The surface this antibody covers, on a cysteine-rich CPCC domain-containing protein from Gammaproteobacteria, is made of loops, short strands and helical segments. It carries several acidic side chains, interspersed with aromatic and aliphatic ones and an arginine.

Target sequence: MRDLPCPCCGFVTLECEYGSYDICPLCGWEDDAVQLANPTSEGGANSISLADAQMSLLNEYPITVRLAGGFRRGLGWRPLDANDLEAANVLKTVKHWHTIAVRFESEAYWLVNGTNDVKV

Starting antibody Fv: VH: EVQLVQSGAEVKKPGSSVKVSCKASGYTFSSLEISWVRQAPGQGLEWMGEIVLIFGTPYYAQKFQGRVTITADESTSTAYMELSSLRSEDTAVYYCARTEYDFAGGAAYWGQGTLVTVSS VL: NFMLTQPHSVSESPGKTVTISCTRSSGNIGSRHVQWYQQRPGSAPTTVIYRDDKRLSGVPDRFSGSIDSSSNSASLTISGLKTEDEADYYCQSRDSRSKSRVFGGGTKLTVL

In silico complex, binder last:
């Protein structure tokens, strides 16, 4: 089992599959599968949404920073974009949206082709 | 107020099985994580397994894999733990404990315990 | 799974302060939150600290929790000790790979 990019900061800090509730040692994001599926949702394991946490984080670690705290930033990781946020808002209008979760690397929309091994 | 009420004490013979119930009141059952923890006389707390209702999946401690079955019935807000092939060292108080929300570190609320005595 | 090691027993006089340690054997203590439980004789455990340093409602503020990354440990500190604090105390964390809840071996607190 290989380490994964944190969805929030992109650095390869998570030791397990997504939805583990591991705390990213660099940015403090708690790996909550429901908040991963609903990036504008507050009040999960993290009091703020993934979108808001990432916005604040990218001010400190702009996308051009590839190494921090001894961690490498995942090559396949990308920040949320407007399409991700719009899709999340549409999903919130669906009954039982709060039961939808992201748990597998293949479902990770923050990764290009679902992995971090894609070259630019 | 959150309450977990467990089934009553049981006396069992070696080689038999026991099924302990844990009824949750006053909350949406599907948002719960229910753990089972046992304590032999004079000993510490030992995690046996849990059921995470948002995922619908039980997880078992390696020591009990193959002997323990954890289930839940949402219609009655009741979780169950069944331990098979009982031995005298399975004599213990069996507790259920739940968190409403936070798989990573939420506050646990404990049932009153169920004494299971295994003797000839 | 990793192990959580606690002292077997601690004792201290009423009014004093005691600290109970909880050392993680492998991996980082900070990778998952630590809980602390109090168990009086003949009773079920009750939560005193969750998410490292949060007190459950009704727990006196003389109970506090902390994390020390350098020693890879968590601590429960009880100040102003009272005879009613005499109990067994367990720390608990989770192993994300196995999904296991891992308990420390427990510490018997005696208030002399």
């Amino acid at each position: 089992m290989r380490d994964l990019p944190c969805p929030c900061c992109g650095f390869v800090t998570l030791e397990c599959e997504y939805g583990s509730y591991d705390i990213c040692p660099l940015c403090g994001w708690e790996d909550d599968a429901v908040q991963l599926a609903n990036p504008t949702s507050e009040g999960g394991a993290n009091s703020i949404s993934l979108a808001d946490a990432q916005m604040s984080l990218l001010n400190e670690y702009p996308i051009t920073v590839r190494l921090a705290g001894g961690f490498r930033r995942g090559l396949g990781w990308r920040p949320l974009d407007a399409n991700d946020l719009e899709a999340a808002n549409v999903l919130k209008t669906v009954k039982h949206w709060h039961t939808i979760a992201v748990r597998f690397e293949s479902e990770a929309y923050w990764l290009v082709n679902g992995t971090n091994d894609v070259k630019v | 107020e959150v309450q977990l009420v467990q089934s009553g004490a049981e006396v069992k013979k070696p080689g038999s099985s026991v099924k302990v119930s844990c009824k949750a009141s006053g909350y949406t059952f599907s948002s719960l994580e229910i753990s089972w923890v046992r304590q032999a006389p004079g000993q510490g707390l030992e995690w046996m397994g849990e059921i995470v209702l948002i995922f619908g999946t039980p997880y078992y401690a390696q020591k009990f894999q193959g002997r323990v079955t954890i289930t839940a019935d949402e219609s009655t807000s009741t979780a169950y733990m069944e331990l098979s092939s009982l031995r005298s060292e399975d004599t213990a108080v069996y507790y259920c404990a739940r968190t409403e929300y936070d798989f990573a570190g939420g506050a646990a609320y404990w049932g009153q315990g169920t004494l299971v005595t295994v003797s000839s | 799974n990793f192990m959580l090691t606690q002292p077997h027993s601690v004792s201290e006089s009423p009014g004093k302060t005691v600290t109970i340690s909880c050392t993680r054997s492998s991996g980082n203590i900070g990778s998952r939150h630590v809980q602390w439980y109090q168990q009086r004789p003949g009773s079920a455990p009750t939560t005193v600290i969750y998410r490292d340093d949060k007190r459950l409602s009704g727990v006196p503020d003389r109970f506090s929790g902390s994390i020390d990354s350098s020693s890879n440990s968590a601590s429960l500190t009880i100040s102003g000790l009272k005879t009613e604090d005499e109990a067994d105390y367990y720390c608990q964390s989770r192993d994300s790979r196995s999904k296991s809840r891992v308990f420390g071996g427990g510490t018997k607190l005696t208030v002399l």

Residues are numbered sequentially along each chain, not by an antibody convention. All structures and binding effects here come from computation, not experiment. Each variant is compared with its parent, the best design so far.

The antibody bearing heavy-chain F103V is predicted to hold the target less well than the parent. This CDR-H3 phenylalanine only grazes target Y21, and the valine variant cannot be placed reliably on the target. So light a contact hardly explains the loss, though the ring may help shape its own loop.

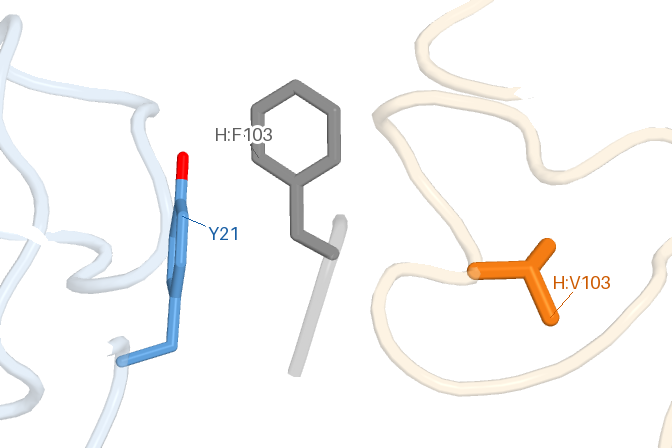
Heavy-chain F103V laid onto the parent's pose near target Y21, with the old side chain gray, the new one orange and target residues blue. Throughout, dashed lines are the polar contacts of just the one model drawn; only those that persist from model to model count as bonds in the text.

It seems from the modelling that heavy-chain Y101R + light-chain S31E binds far less strongly than the parent. The CDR-H3 tyrosine rests against target G44, while the CDR-L1 serine makes a backbone-to-backbone hydrogen bond with target I23. The variant has no dependable pose. A glutamate may be unwelcome beside this acidic strand, but either mutation could be responsible.

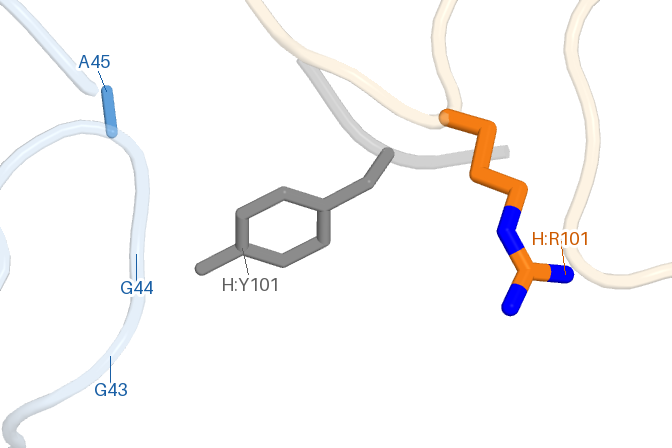
Heavy-chain Y101R laid onto the parent's pose, with target G43, G44 and A45.

Consider heavy-chain Y101L + light-chain R32D, which is expected to worsen binding greatly. In the parent, the tyrosine meets target G44, and the CDR-L1 arginine hydrogen-bonds to the backbone of target S20 and Y21 while lying against Y21 and D22. No clear binding mode emerges for the variant. Aspartate cannot donate those bonds and might repel target D22, although the missing tyrosine could matter too.

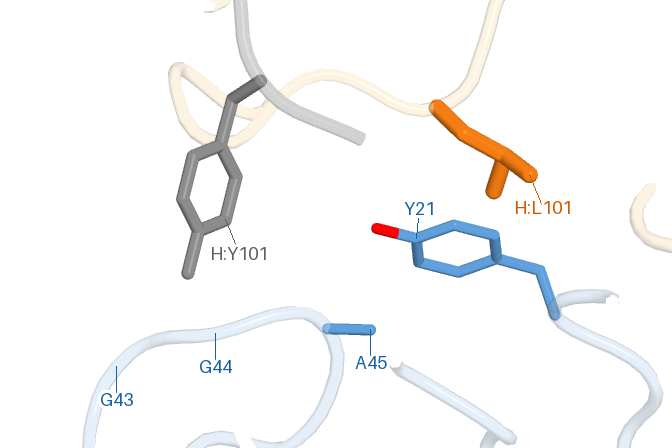
Heavy-chain Y101L laid onto the parent's pose, with target Y21, G43, G44 and A45.

Heavy-chain A104L is computed to be affinity-lowering. This CDR-H3 alanine sits against target Y21, and with leucine the antibody's placement becomes uncertain. The space may suit a methyl group better than a larger, branched side chain.

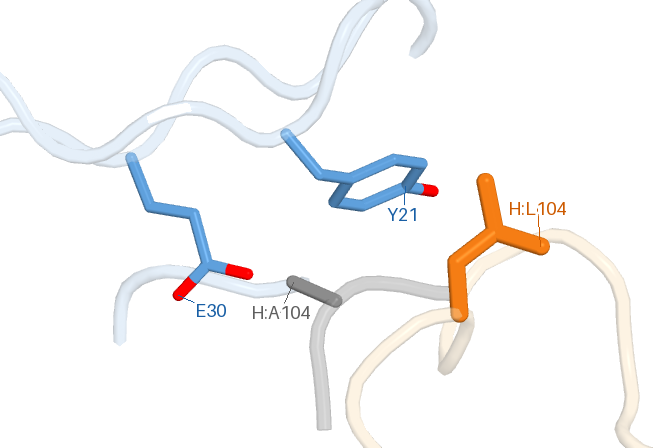
Heavy-chain A104L with target Y21 and E30.

In the predictions, light-chain S31T + K99N appears to compromise binding. The parent's serine bonds through its backbone to target I23, and its CDR-L3 lysine forms a salt bridge with target E17. The variant's contacts cannot be read with confidence. Threonine retains the backbone groups whereas asparagine gives up the charge, so the salt bridge is a plausible, unproven cause.

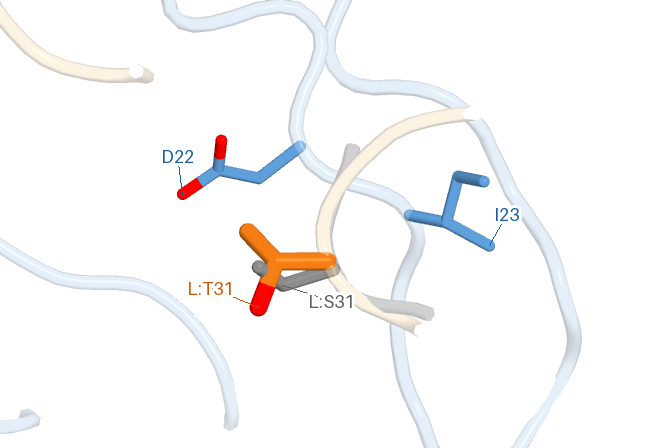
Light-chain S31T with target D22 and I23.

The antibody bearing light-chain H33R + K99R is predicted to stick to the target better than the parent. In CDR-L1, the histidine's hydrogen bond to target E30 becomes an arginine salt bridge, and packing against target I23 is kept. In CDR-L3, arginine maintains the lysine's bridge to target E17. Elsewhere, heavy-chain Y59 gains a hydrogen bond to target R103, and light-chain R97 pairs with target D3 and touches E15. A full positive charge beside target E30 is an appealing explanation, though neither mutation is tested alone. Both are carried forward.

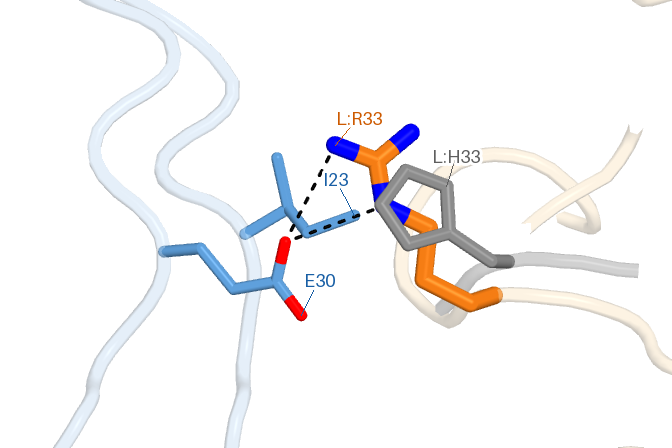
Light-chain H33R with target I23 and E30.

Light-chain R33N seems, as modelled, to bind far less strongly than this new parent. It removes the arginine that lies against target I23 and pairs with E30, leaving no trustworthy pose. Asparagine is short and neutral, so this single mutation suggests that reach, charge or both matter here.

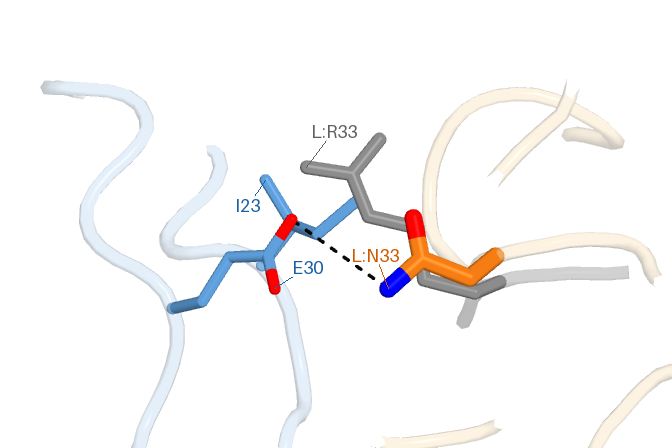
Light-chain R33N with target I23 and E30.

Now take heavy-chain F29S, which is expected to improve binding. Neither residue makes a lasting contact with the target from this CDR-H1 position. Elsewhere, heavy-chain I54 loses its packing against target A101, as does heavy-chain F55 against target A33. The contacts do not explain the gain, which might reflect a change in how the loops settle. The serine becomes part of the parent.

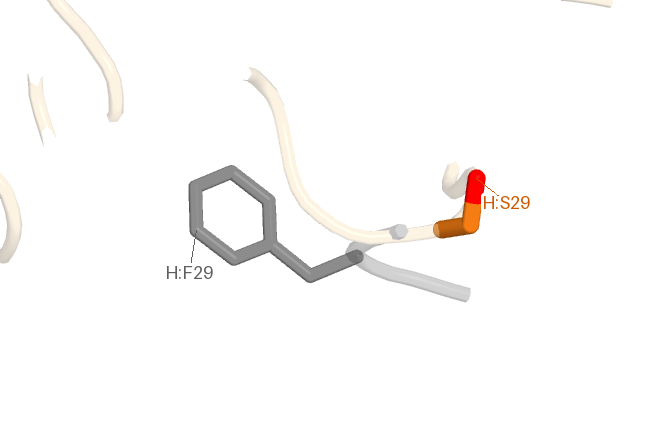
Heavy-chain F29S, with no target residue close enough to draw.

Heavy-chain Y101V + light-chain R33K is computed to be strongly affinity-lowering. In the current parent, the tyrosine hydrogen-bonds to target D32 and nestles against D32, V34 and W97, while the arginine still engages target I23 and E30. The variant finds no convincing position. Valine lacks both ring and hydroxyl, and lysine keeps the charge without arginine's broad hydrogen-bonding group, so either could contribute.

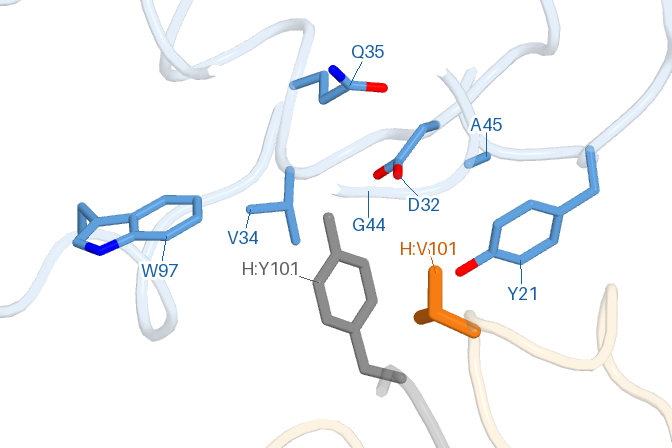
Heavy-chain Y101V with target Y21, D32, V34, Q35, G44, A45 and W97.

By the calculations, light-chain R33I + S96I appears to compromise binding severely. The arginine's salt bridge with target E30 and the CDR-L3 serine's hydrogen bond to target D22 both call for polar groups that an isoleucine side chain lacks. The new pose is unresolved, but putting hydrocarbon beside these carboxylates probably leaves them poorly compensated for lost water.

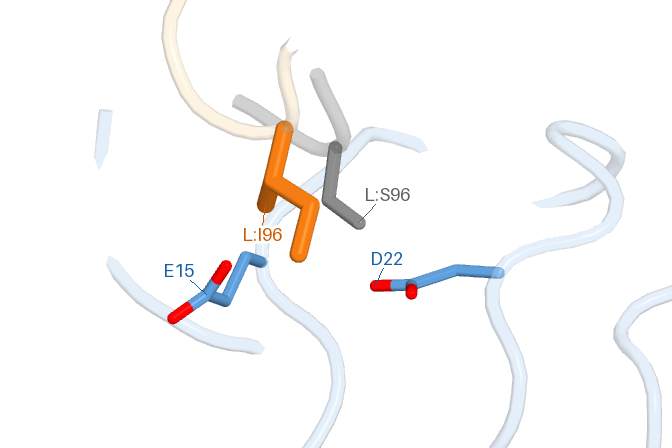
Light-chain S96I laid onto the parent's pose, with target E15 and D22.

The antibody bearing heavy-chain Y101I + light-chain R97Y is predicted to grip the target far worse than the parent. Isoleucine touches target V34 and G44 but loses the tyrosine's hydrogen bond to D32 and its contact with W97. In CDR-L3, the new tyrosine leans on target C16, replacing the arginine's salt bridges with target D3 and E15 and its bond to the M1 backbone. The antibody also shifts, and heavy-chain T57, Y59 and A104 lose contacts with target R103, E17 and A45, respectively. The new packing apparently cannot make up for the polar interactions lost.

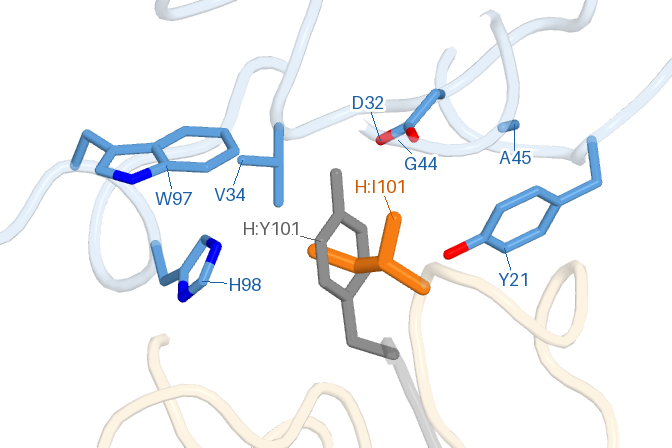
Heavy-chain Y101I with target Y21, D32, V34, G44, A45, W97 and H98.

It seems from the modelling that heavy-chain F55D + light-chain R32Q binds more strongly than the parent. In CDR-H2, the phenylalanine's packing against target A101 and R103 gives way to an aspartate salt bridge with R103. The glutamine keeps a hydrogen bond to the backbone of target S20 but drops the arginine's contacts with Y21 and D22. Heavy-chain V52 now meets target R103, and heavy-chain I54 meets target I100 and A101. Matching the target's local positive charge may drive the gain, but the credit cannot be divided. Both mutations join the parent.

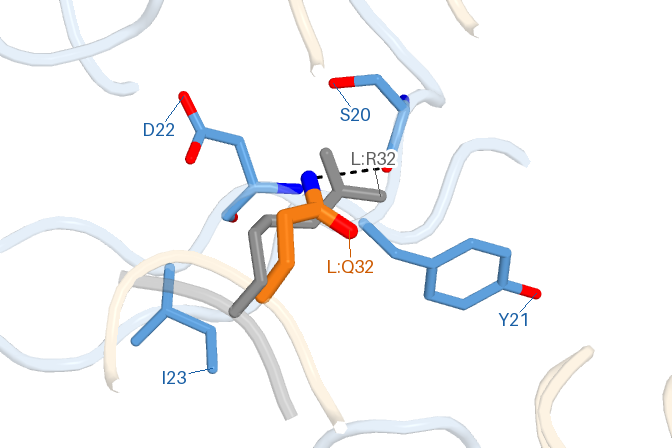
Light-chain R32Q with target S20, Y21, D22 and I23.

Consider light-chain S96G, which is expected to leave binding about the same. Serine touches and hydrogen-bonds to target D22, whereas glycine merely brushes target C16, S20 and D22. Light-chain Q32 picks up a hydrogen bond to target D22, which may offset the loss. The parent keeps its serine.

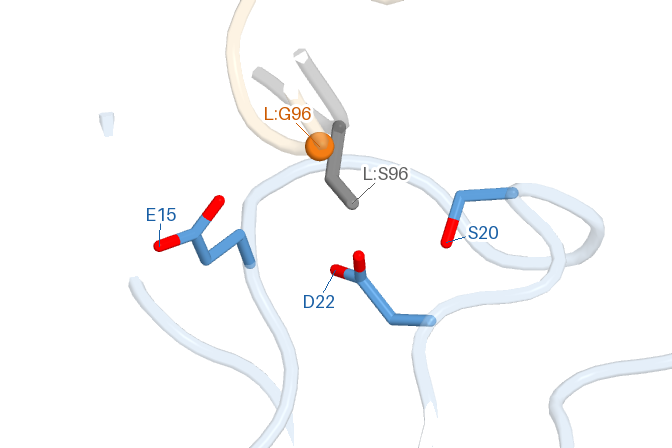
Light-chain S96G with target E15, S20 and D22.

Heavy-chain I54Q + light-chain S96R is computed to lower affinity sharply. The CDR-H2 isoleucine lies along target T99, I100 and A101, while glutamine instead bonds to the backbone of target H98. The arginine replaces the serine's hydrogen bond with salt bridges to target E15 and D22, and heavy-chain L32 loses contact with target Y21. Lost packing or the arginine's bulk may outweigh the new bonds, a reminder that added salt bridges do not guarantee improvement.

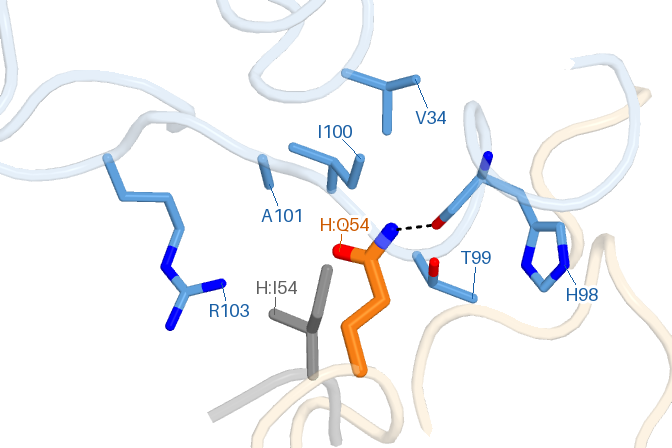
Heavy-chain I54Q with target V34, H98, T99, I100, A101 and R103.

In the predictions, heavy-chain D55E + light-chain R97K appears to weaken binding. Glutamate keeps the bridge to target R103 and rests against it, but heavy-chain V52 loses its own contact there. Lysine pairs with target E15, where the arginine pairs with target D3. Both charges are conserved, so side-chain length and shape probably matter at one or both positions.

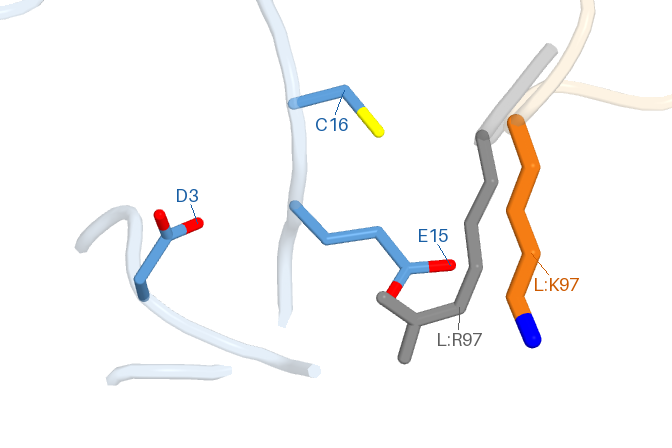
Light-chain R97K with target D3, E15 and C16.

The best design overall carries heavy-chain F29S + F55D and light-chain R32Q + H33R + K99R. It is predicted to bind far better than the starting antibody, and its interface is modelled with confidence.

Final sequence: VH: EVQLVQSGAEVKKPGSSVKVSCKASGYTSSSLEISWVRQAPGQGLEWMGEIVLIDGTPYYAQKFQGRVTITADESTSTAYMELSSLRSEDTAVYYCARTEYDFAGGAAYWGQGTLVTVSS VL: NFMLTQPHSVSESPGKTVTISCTRSSGNIGSQRVQWYQQRPGSAPTTVIYRDDKRLSGVPDRFSGSIDSSSNSASLTISGLKTEDEADYYCQSRDSRSRSRVFGGGTKLTVL

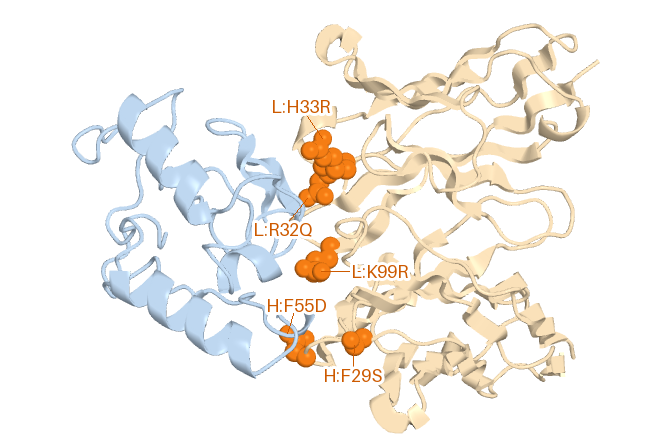
The final complex, with the target pale blue, the antibody pale orange and the side chains that differ from the start as orange spheres.

The predictions favor a light chain that offers positive charges and hydrogen bonds to the target's acidic side. The clearest case is light-chain R33, which joins light-chain R51 at target E30. Light-chain R97 pairs with target D3, while light-chain S31 and Q32 hold the target's backbone. Light-chain R99 is less certain, since it ends up near the like charge of target R103.

On the heavy chain, they favor a short acid at 55 facing target R103, hydrophobic packing from heavy-chain V52 and I54, and a tyrosine at 101 that bonds to target D32 beside V34 and W97. Every variant replacing that tyrosine fares far worse, although each also carries another mutation. Serine is preferred to phenylalanine at heavy-chain 29, despite making no steady contact.

They disfavor enlarging heavy-chain A104 to leucine, trimming heavy-chain F103 to valine and removing the charge at light-chain 33. Light-chain 96 is probably best kept small, since serine and glycine fare alike and both variants with a bulky residue there are predicted to bind far more weakly.